# Fitting a minibinder to a NERD domain-containing protein

Let's begin with the surface the binder covered: a patch of strands, loops and neighboring helix on our target, a NERD domain-containing protein from an unclassified Nocardioides.

Here is the target: MQPLLSKGWVALHDVAWPGRPRASIDHVVFGPGGVFVIRRVGWSGRVDVQDGLLRQNGRTRDKVIGDAAEAARAVAEAMGGVEATAVVCVERDEPIEAWADDVLVCSPSKLVALLASLPETMDEATVARHEHRSPTTLPPSAVPRSMRSGRWWSR

And here is the starting binder, a helical protein of 65 residues: MKSREEKLKLIKKIVEEMEKNPENYSMVASFLARRLRRAKKRGDDELYEIVKLILSEFKPLRPFI

Predicted structure:
Amino acid sequence: MQPLLSKGWVALHDVAWPGRPRASIDHVVFGPGGVFVIRRVGWSGRVDVQDGLLRQNGRTRDKVIGDAAEAARAVAEAMGGVEATAVVCVERDEPIEAWADDVLVCSPSKLVALLASLPETMDEATVARHEHRSPTTLPPSAVPRSMRSGRWWSR
Amino acid sequence: MKSREEKLKLIKKIVEEMEKNPENYSMVASFLARRLRRAKKRGDDELYEIVKLILSEFKPLRPFI
């Protein structure tokens, strides 16, 4: 994410899940190309998206997709009703880039490449306003990681 | 957006940046098509018009839409 910071992107880490104070969101990233709500997964084995379904070693991971979509809606509302894209980022080197419904499933290198390539649909003044308000609208999680009850921490 | 000329300058700048990374056109087109649909569904007219203008002005994306 560091290369994107010089191009007008803002990254928030370990964000309190709006409306769910015991859960958190790994990253909220916003900039010229829009708002992205990101969950990271460190799954082993084969991961693909087939027929719009995220699968790990043949097992469907529908709940991960649903939770990501819910987190994106909560963030969008907290930011004043913006358009936000849910992302499930699969931690591995191989390229992954596909849609499970409206949730983007991608590897880290593909996510960075997409964000860098997106056209400016959110102007600089709007990005600055969201950044300025973020300590209030999207505060960092106050709960120690070991004490959190959110699904995002259980893997 | 204030004026037509400012909008056209913004779109030209956007197109120039997108041309720097043509290998991503398929994914960018897929993303923008979904954003257009979602903006229409949500009644976000400003976002809808911006995305529609980008798709109409940047012809290299058309094969991927």
């Amino acid at each position: 994410m560091q290369p994107l910071l010089s191009k007008g992107w803002v990254a928030l880490h370990d964000v309190a899940w709006p409306g769910r104070p015991r859960a958190s969101i790994d990253h909220v990233v916003f900039g010229p190309g829009g708002v992205f709500v990101i969950r990271r997964v460190g799954w082993s084995g084969r991961v693909d998206v087939q027929d719009g379904l995220l699968r790990q070693n043949g097992r469907t991971r529908d709940k991960v997709i649903g939770d990501a979509a819910e987190a994106a809606r909560a963030v969008a509302e907290a930011m004043g009703g913006v358009e936000a894209t849910a992302v499930v980022c699969v931690e591995r080197d191989e390229p992954i880039e596909a849609w499970a419904d409206d949730v983007l499933v991608c590897s880290p290198s593909k996510l960075v490449a997409l964000l860098a390539s997106l056209p400016e649909t959110m102007d600089e003044a709007t990005v600055a306003r969201h950044e300025h308000r973020s300590p209030t609208t999207l505060p960092p999680s106050a709960v120690p990681r070991s004490m959190r009850s959110g699904r995002w921490w259980s893997r | 957006m204030k004026s037509r000329e400012e909008k056209l300058k913004l779109i030209k700048k956007i197109v120039e940046e997108m041309e720097k990374n043509p290998e991503n056109y398929s994914m960018v087109a897929s993303f923008l098509a979904r954003r257009l649909r979602r903006a229409k569904k949500r009644g976000d007219d400003e976002l809808y018009e911006i995305v529609k203008l980008i798709l109409s002005e940047f012809k290299p994306l058309r094969p991927f839409i």

Every structure and binding effect I'll describe was computed, not measured.

## Round 1: M18I+F31H

Binder Met18 grazed target Ser117 and Pro119, while binder Phe31 nestled among target Phe36, Thr85, Trp99 and Leu118. For M18I+F31H, the predicted outcome was a loss of affinity. The histidine kept those neighbors and the isoleucine rested on Pro119, but binder Arg42 lost its salt bridge to target Glu83. We can't blame either mutation alone.

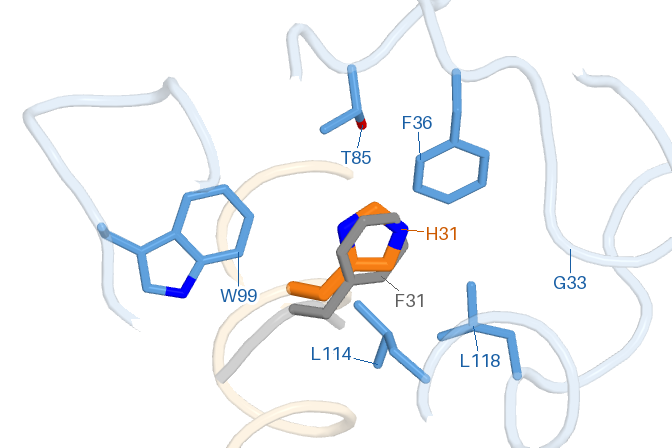
F31H near target Phe36, Thr85 and Trp99, with the old side chain gray, the new one orange and target residues blue. Dashes in these pictures mark polar contacts in a single prediction; the description keeps to bonds found in a majority of the models.

## Round 2: R34F

Arg34, on the binder's second helix, lay against target Trp99, hydrogen-bonded to the Asp101 backbone and paired with Asp102. R34F was modeled, and it appeared to impair binding. Phenylalanine touched Trp99 and Asp102, but its ring probably couldn't compensate for the lost polar bonds.

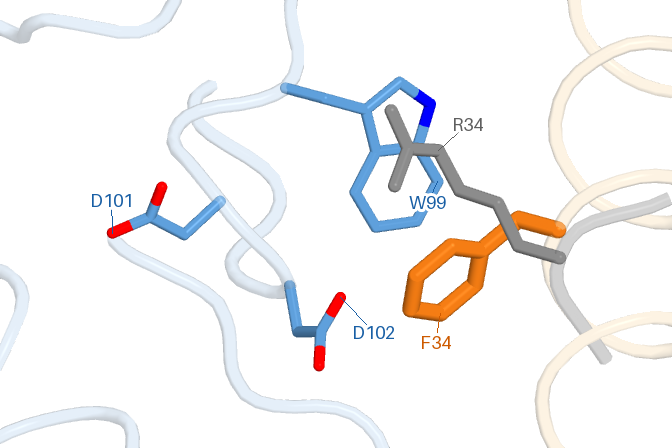
R34F beside target Trp99, Asp101 and Asp102.

## Round 3: S30Q+R34F+K59P

Binder Ser30 hydrogen-bonded to target Trp99, binder Arg34 engaged Trp99, Asp101 and Asp102, and binder Lys59 had no lasting contact. Note that S30Q+R34F+K59P was expected to weaken the complex greatly. No reliable arrangement emerged. Proline may have disrupted the fourth helix, compounding the loss of arginine.

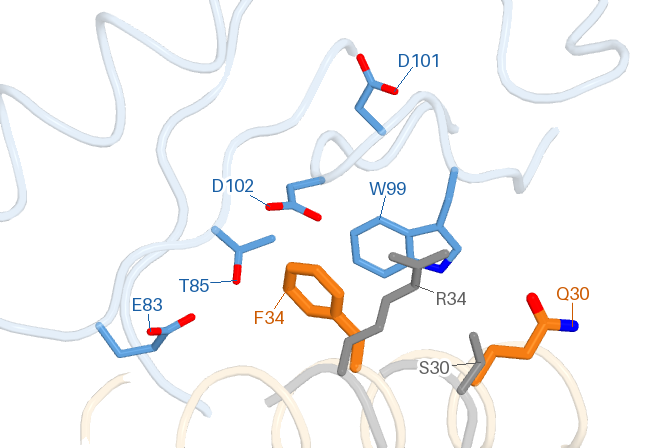
R34F and S30Q near target Trp99, Asp101 and Asp102.

## Round 4: E17Q+F31H+V51I

Still in the starting binder, Glu17 had no steady partner, Phe31 occupied its pocket beside target Thr85, and Val51 brushed target Thr121. With E17Q+F31H+V51I, binding was predicted to be better, and this became the best design so far.

The histidine preserved the ring packing and added a hydrogen bond to Thr85, while the other two gained no contacts. That bond may have helped, but F31H also appeared in round 1, so the credit stays with the combination.

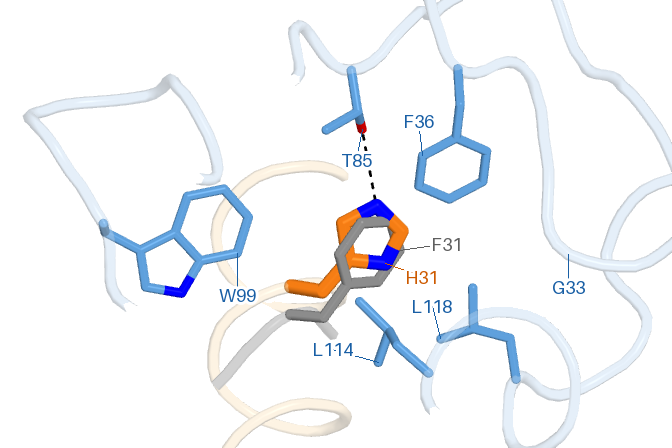
F31H among target Phe36, Thr85, Trp99 and Leu118.

## Round 5: N24D+V28A+H31D

Asn24, in a binder loop, hydrogen-bonded to target Ala113 and Ser117. Binder Val28 leaned on target Ser117 and Leu118, and binder His31 filled the pocket. In predicted binding, N24D+V28A+H31D was far inferior to the best design so far. The binder couldn't be placed with confidence, perhaps because it lost packing while bringing charge into a greasy site.

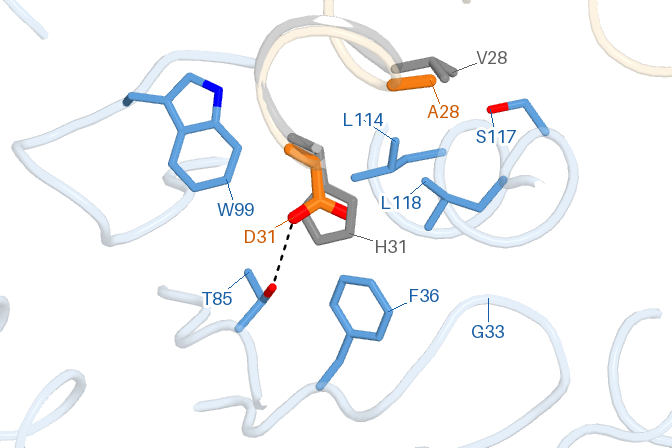
H31D and V28A near target Trp99, Ser117 and Leu118.

## Round 6: R38E+R42L+I51E

Binder Arg38 formed salt bridges with target Glu83 and Asp102, binder Arg42 bonded to the target backbone at Gly81 and Val82, and binder Ile51 skimmed target Thr121. The prediction for R38E+R42L+I51E was a large loss of affinity. No convincing complex formed, plausibly because the target's acids repelled the glutamate replacing Arg38.

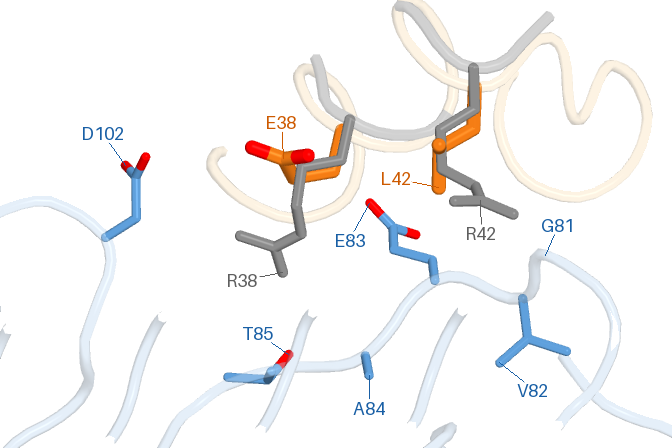
R38E and R42L near target Gly81, Glu83 and Asp102.

## Round 7: H31D

Binder His31 sat among target Phe36, Trp99 and Leu118, bonded to Thr85. Modeled alone, H31D appeared to impair binding severely. Aspartate kept Trp99 and Leu118 but lost Phe36 and Thr85. This largely hydrophobic pocket seemed to prefer a ring to a short acid, which is costly to remove from water.

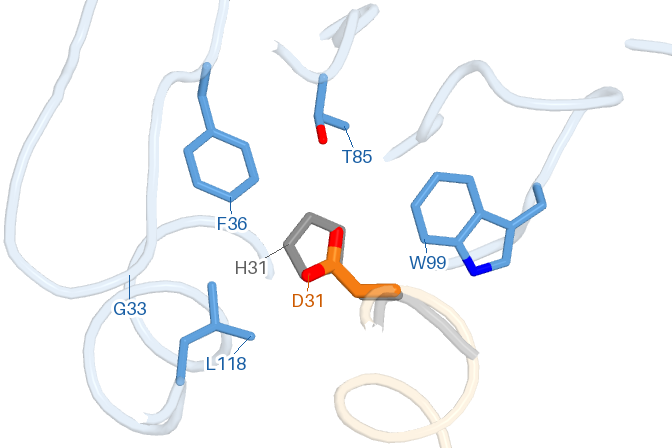
H31D among target Phe36, Thr85, Trp99 and Leu118.

## Round 8: N24R+H31E+I50R

In the binder, Asn24 bonded to target Ala113 and Ser117, His31 held the pocket, and Ile50 just reached target Thr121. N24R+H31E+I50R was expected to weaken the complex sharply. The binder's position became uncertain. An acid in the pocket was again a likely cause, though not isolated here.

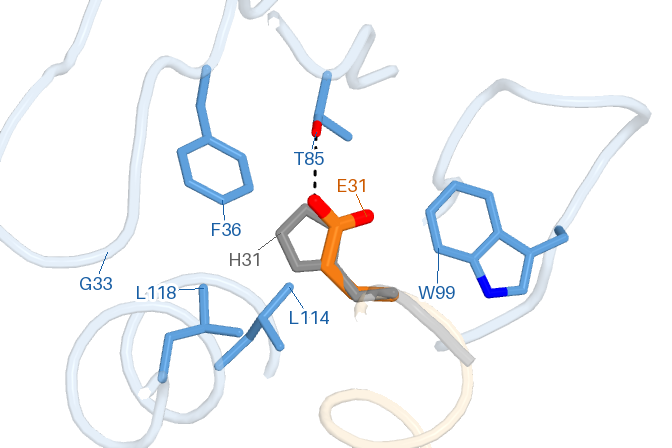
H31E near target Phe36, Thr85 and Trp99.

## Round 9: I14H+R38H+L47V

Binder Ile14 touched target Pro119, binder Arg38 bonded to target Glu83, Ala84, Thr85 and Asp102, and binder Leu47 touched Glu83. With I14H+R38H+L47V, computed binding was much poorer. Binder His14 still packed, but Val47 fell out of contact, and His38 lacked the salt bridges despite hydrogen-bonding to Asp102. The shorter side chains probably couldn't sustain this network.

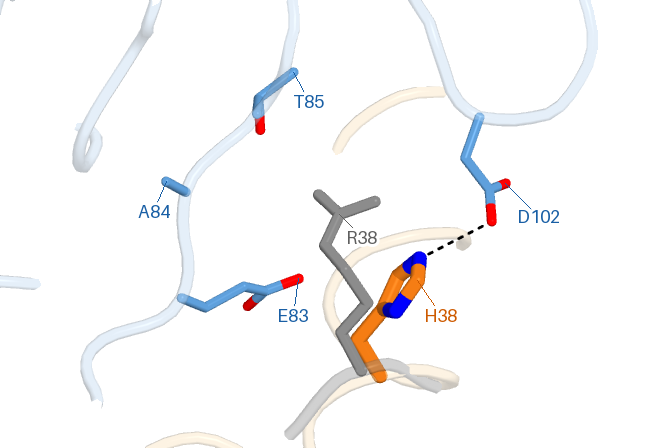
R38H beside target Glu83, Ala84, Thr85 and Asp102.

## Round 10: S30Q+E46D

Binder Ser30 touched and hydrogen-bonded to target Trp99, while Glu46, on the binder's third helix, had no stable partner. In predicted binding, S30Q+E46D made the binder superior to the best design so far, and both mutations were kept. Glutamine made the same contacts as serine and aspartate gained none, so the contacts didn't explain the gain.

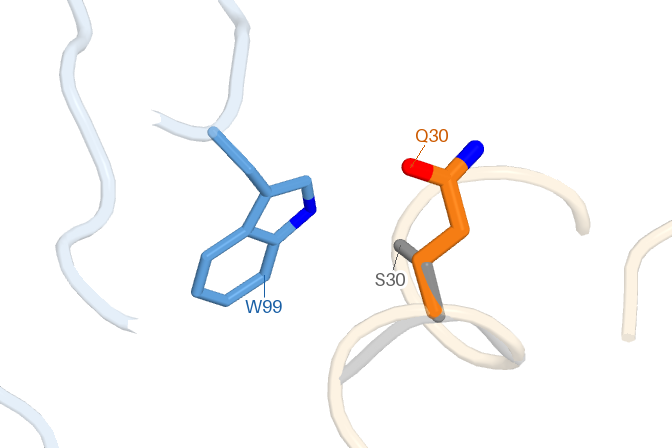
S30Q beside target Trp99.

## Round 11: L10R

Leu10, on the binder's first helix, made no persistent target contact. For L10R, the predicted outcome was essentially no change in affinity, and it wasn't kept. Arginine hydrogen-bonded to the backbone of target Thr121, perhaps gaining little over bonding to water.

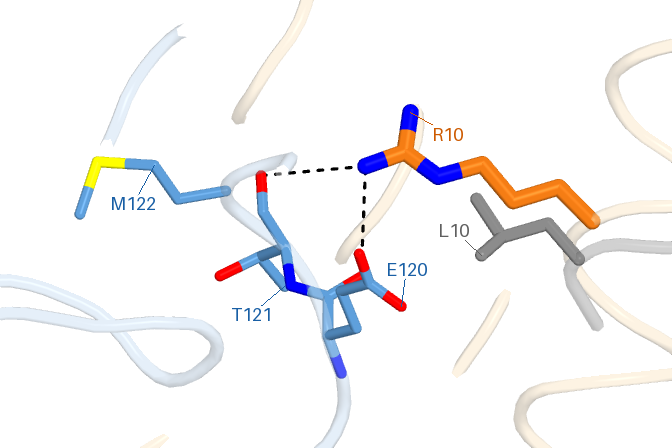
L10R near target Glu120, Thr121 and Met122.

## Round 12: R34E+R42V+L47I

Binder Arg34 paired with target Asp102, binder Arg42 bonded to target Gly81 and Val82, and binder Leu47 met target Glu83. When R34E+R42V+L47I was modeled, it appeared to impair binding badly. There was no trustworthy bound structure, and repulsion between the new glutamate and Asp102 was one plausible reason.

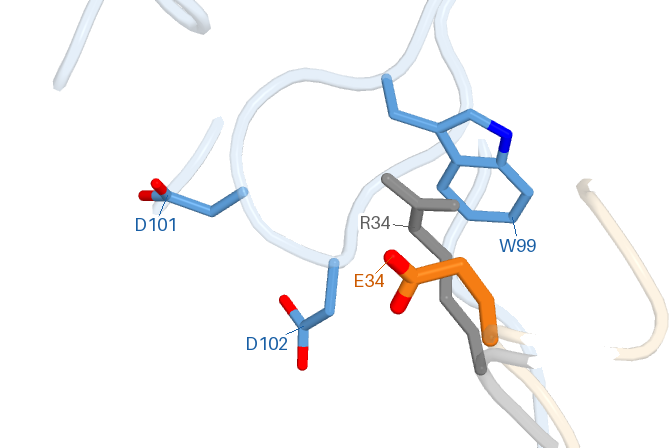
R34E near target Trp99, Asp101 and Asp102.

## Round 13: R42Y

Binder Arg42, late in the second helix, hydrogen-bonded to the backbone of target Gly81 and Val82. Note that R42Y was expected to strengthen the complex, and it was carried forward. Tyrosine lay across target Ala76, Gly81 and Glu83, suggesting that broad ring packing was worth more here than those hydrogen bonds.

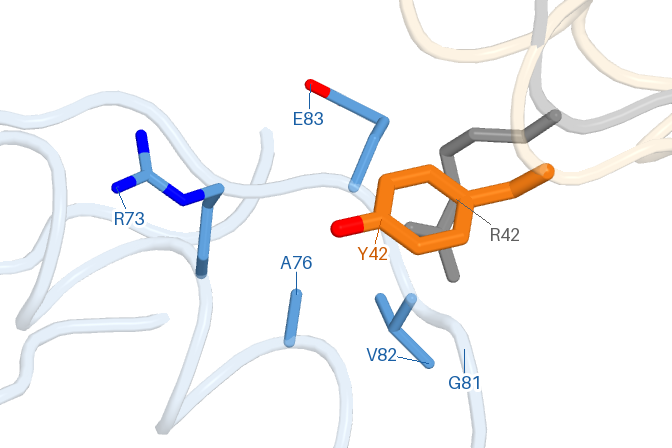
R42Y near target Ala76, Gly81 and Glu83.

## Round 14: M18D

By now, Met18 on the binder's first helix rested against target Pro119. With M18D, binding was predicted to be far poorer. Aspartate made no steady contact, presumably being too short and polar to cover the proline ring.

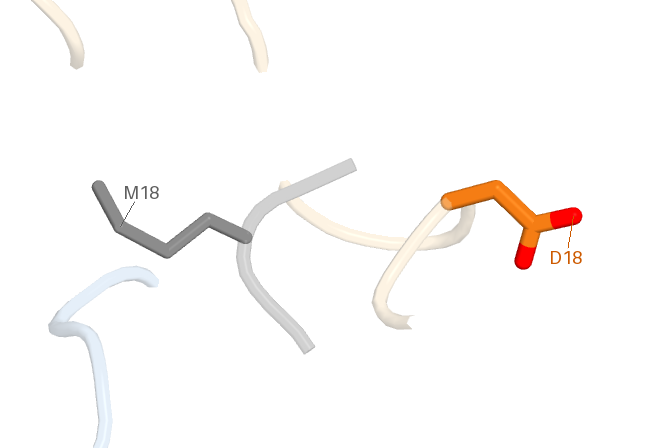
M18D, with the old binder laid onto the new pose and no target residue close enough to draw.

## Round 15: R37Y

Binder Arg37 formed a salt bridge with target Asp102. In computed binding, R37Y left the binder far inferior to the best design so far. This tyrosine found no lasting partner, so positive charge was probably what mattered here.

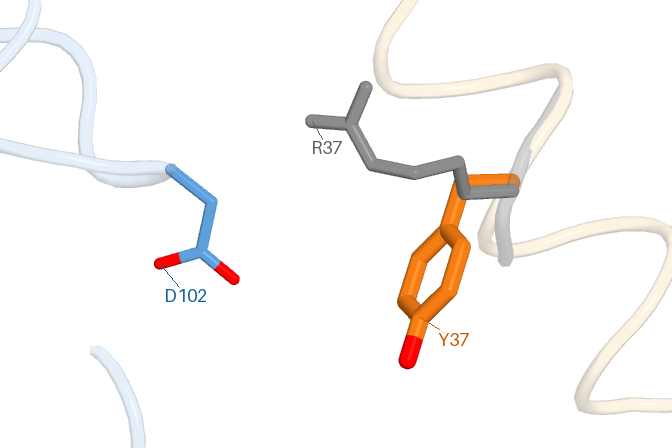
R37Y near target Asp102.

## Round 16: H31F+L32D+I54V

Binder His31 occupied the pocket, while binder Leu32 and Ile54 pressed against target Pro119. For H31F+L32D+I54V, the predicted outcome was a steep loss of affinity. No dependable pose emerged. Since the starting binder accommodated phenylalanine, I'd suspect the changes around Pro119, especially the new charge.

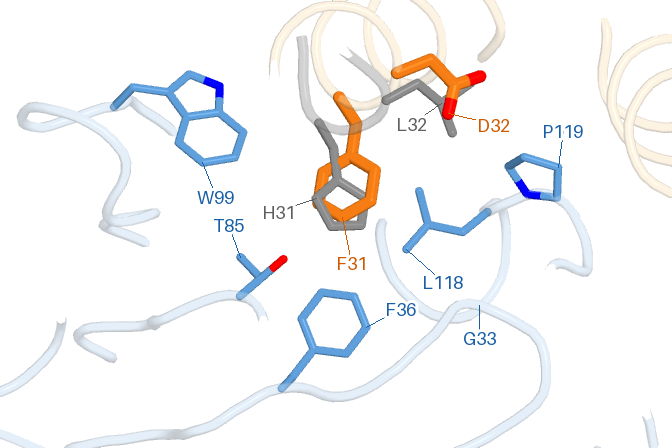
H31F and L32D near target Phe36, Trp99 and Pro119.

## What this target wants

The best design overall came from round 13 and carried E17Q+S30Q+F31H+R42Y+E46D+V51I. Its predicted binding was far better than at the start, with a confidently modeled interface.

Here is its sequence: MKSREEKLKLIKKIVEQMEKNPENYSMVAQHLARRLRRAKKYGDDDLYEIIKLILSEFKPLRPFI

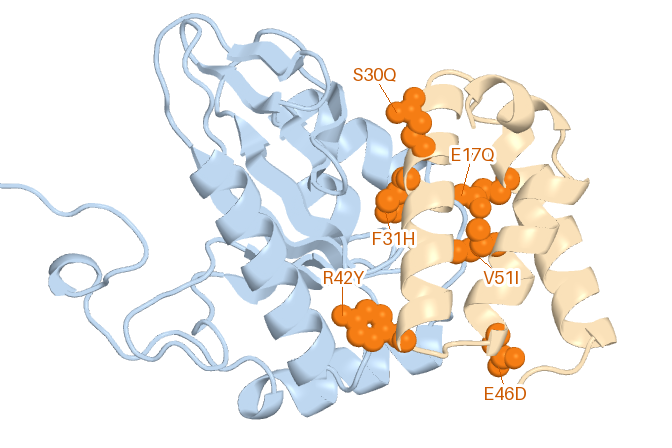
The final complex, with the target pale blue, the binder pale orange and side chains that differ from the start as orange spheres.

So what should you take home? The predictions favored an interface carried by the binder's second helix. They favored a ring at binder position 31, histidine in the best design, and a hydrogen-bonding residue at 30 beside target Trp99. They favored arginines at binder positions 34, 37 and 38 facing target Glu83 and Asp102, and tyrosine at binder position 42. Around target Pro119, the best design kept hydrophobic side chains at binder positions 14, 18, 32 and 54.

The predictions argued against acids in the pocket, beside Pro119 or opposite the target's own acids, and against trading binder Arg34 or Arg37 for an aromatic ring.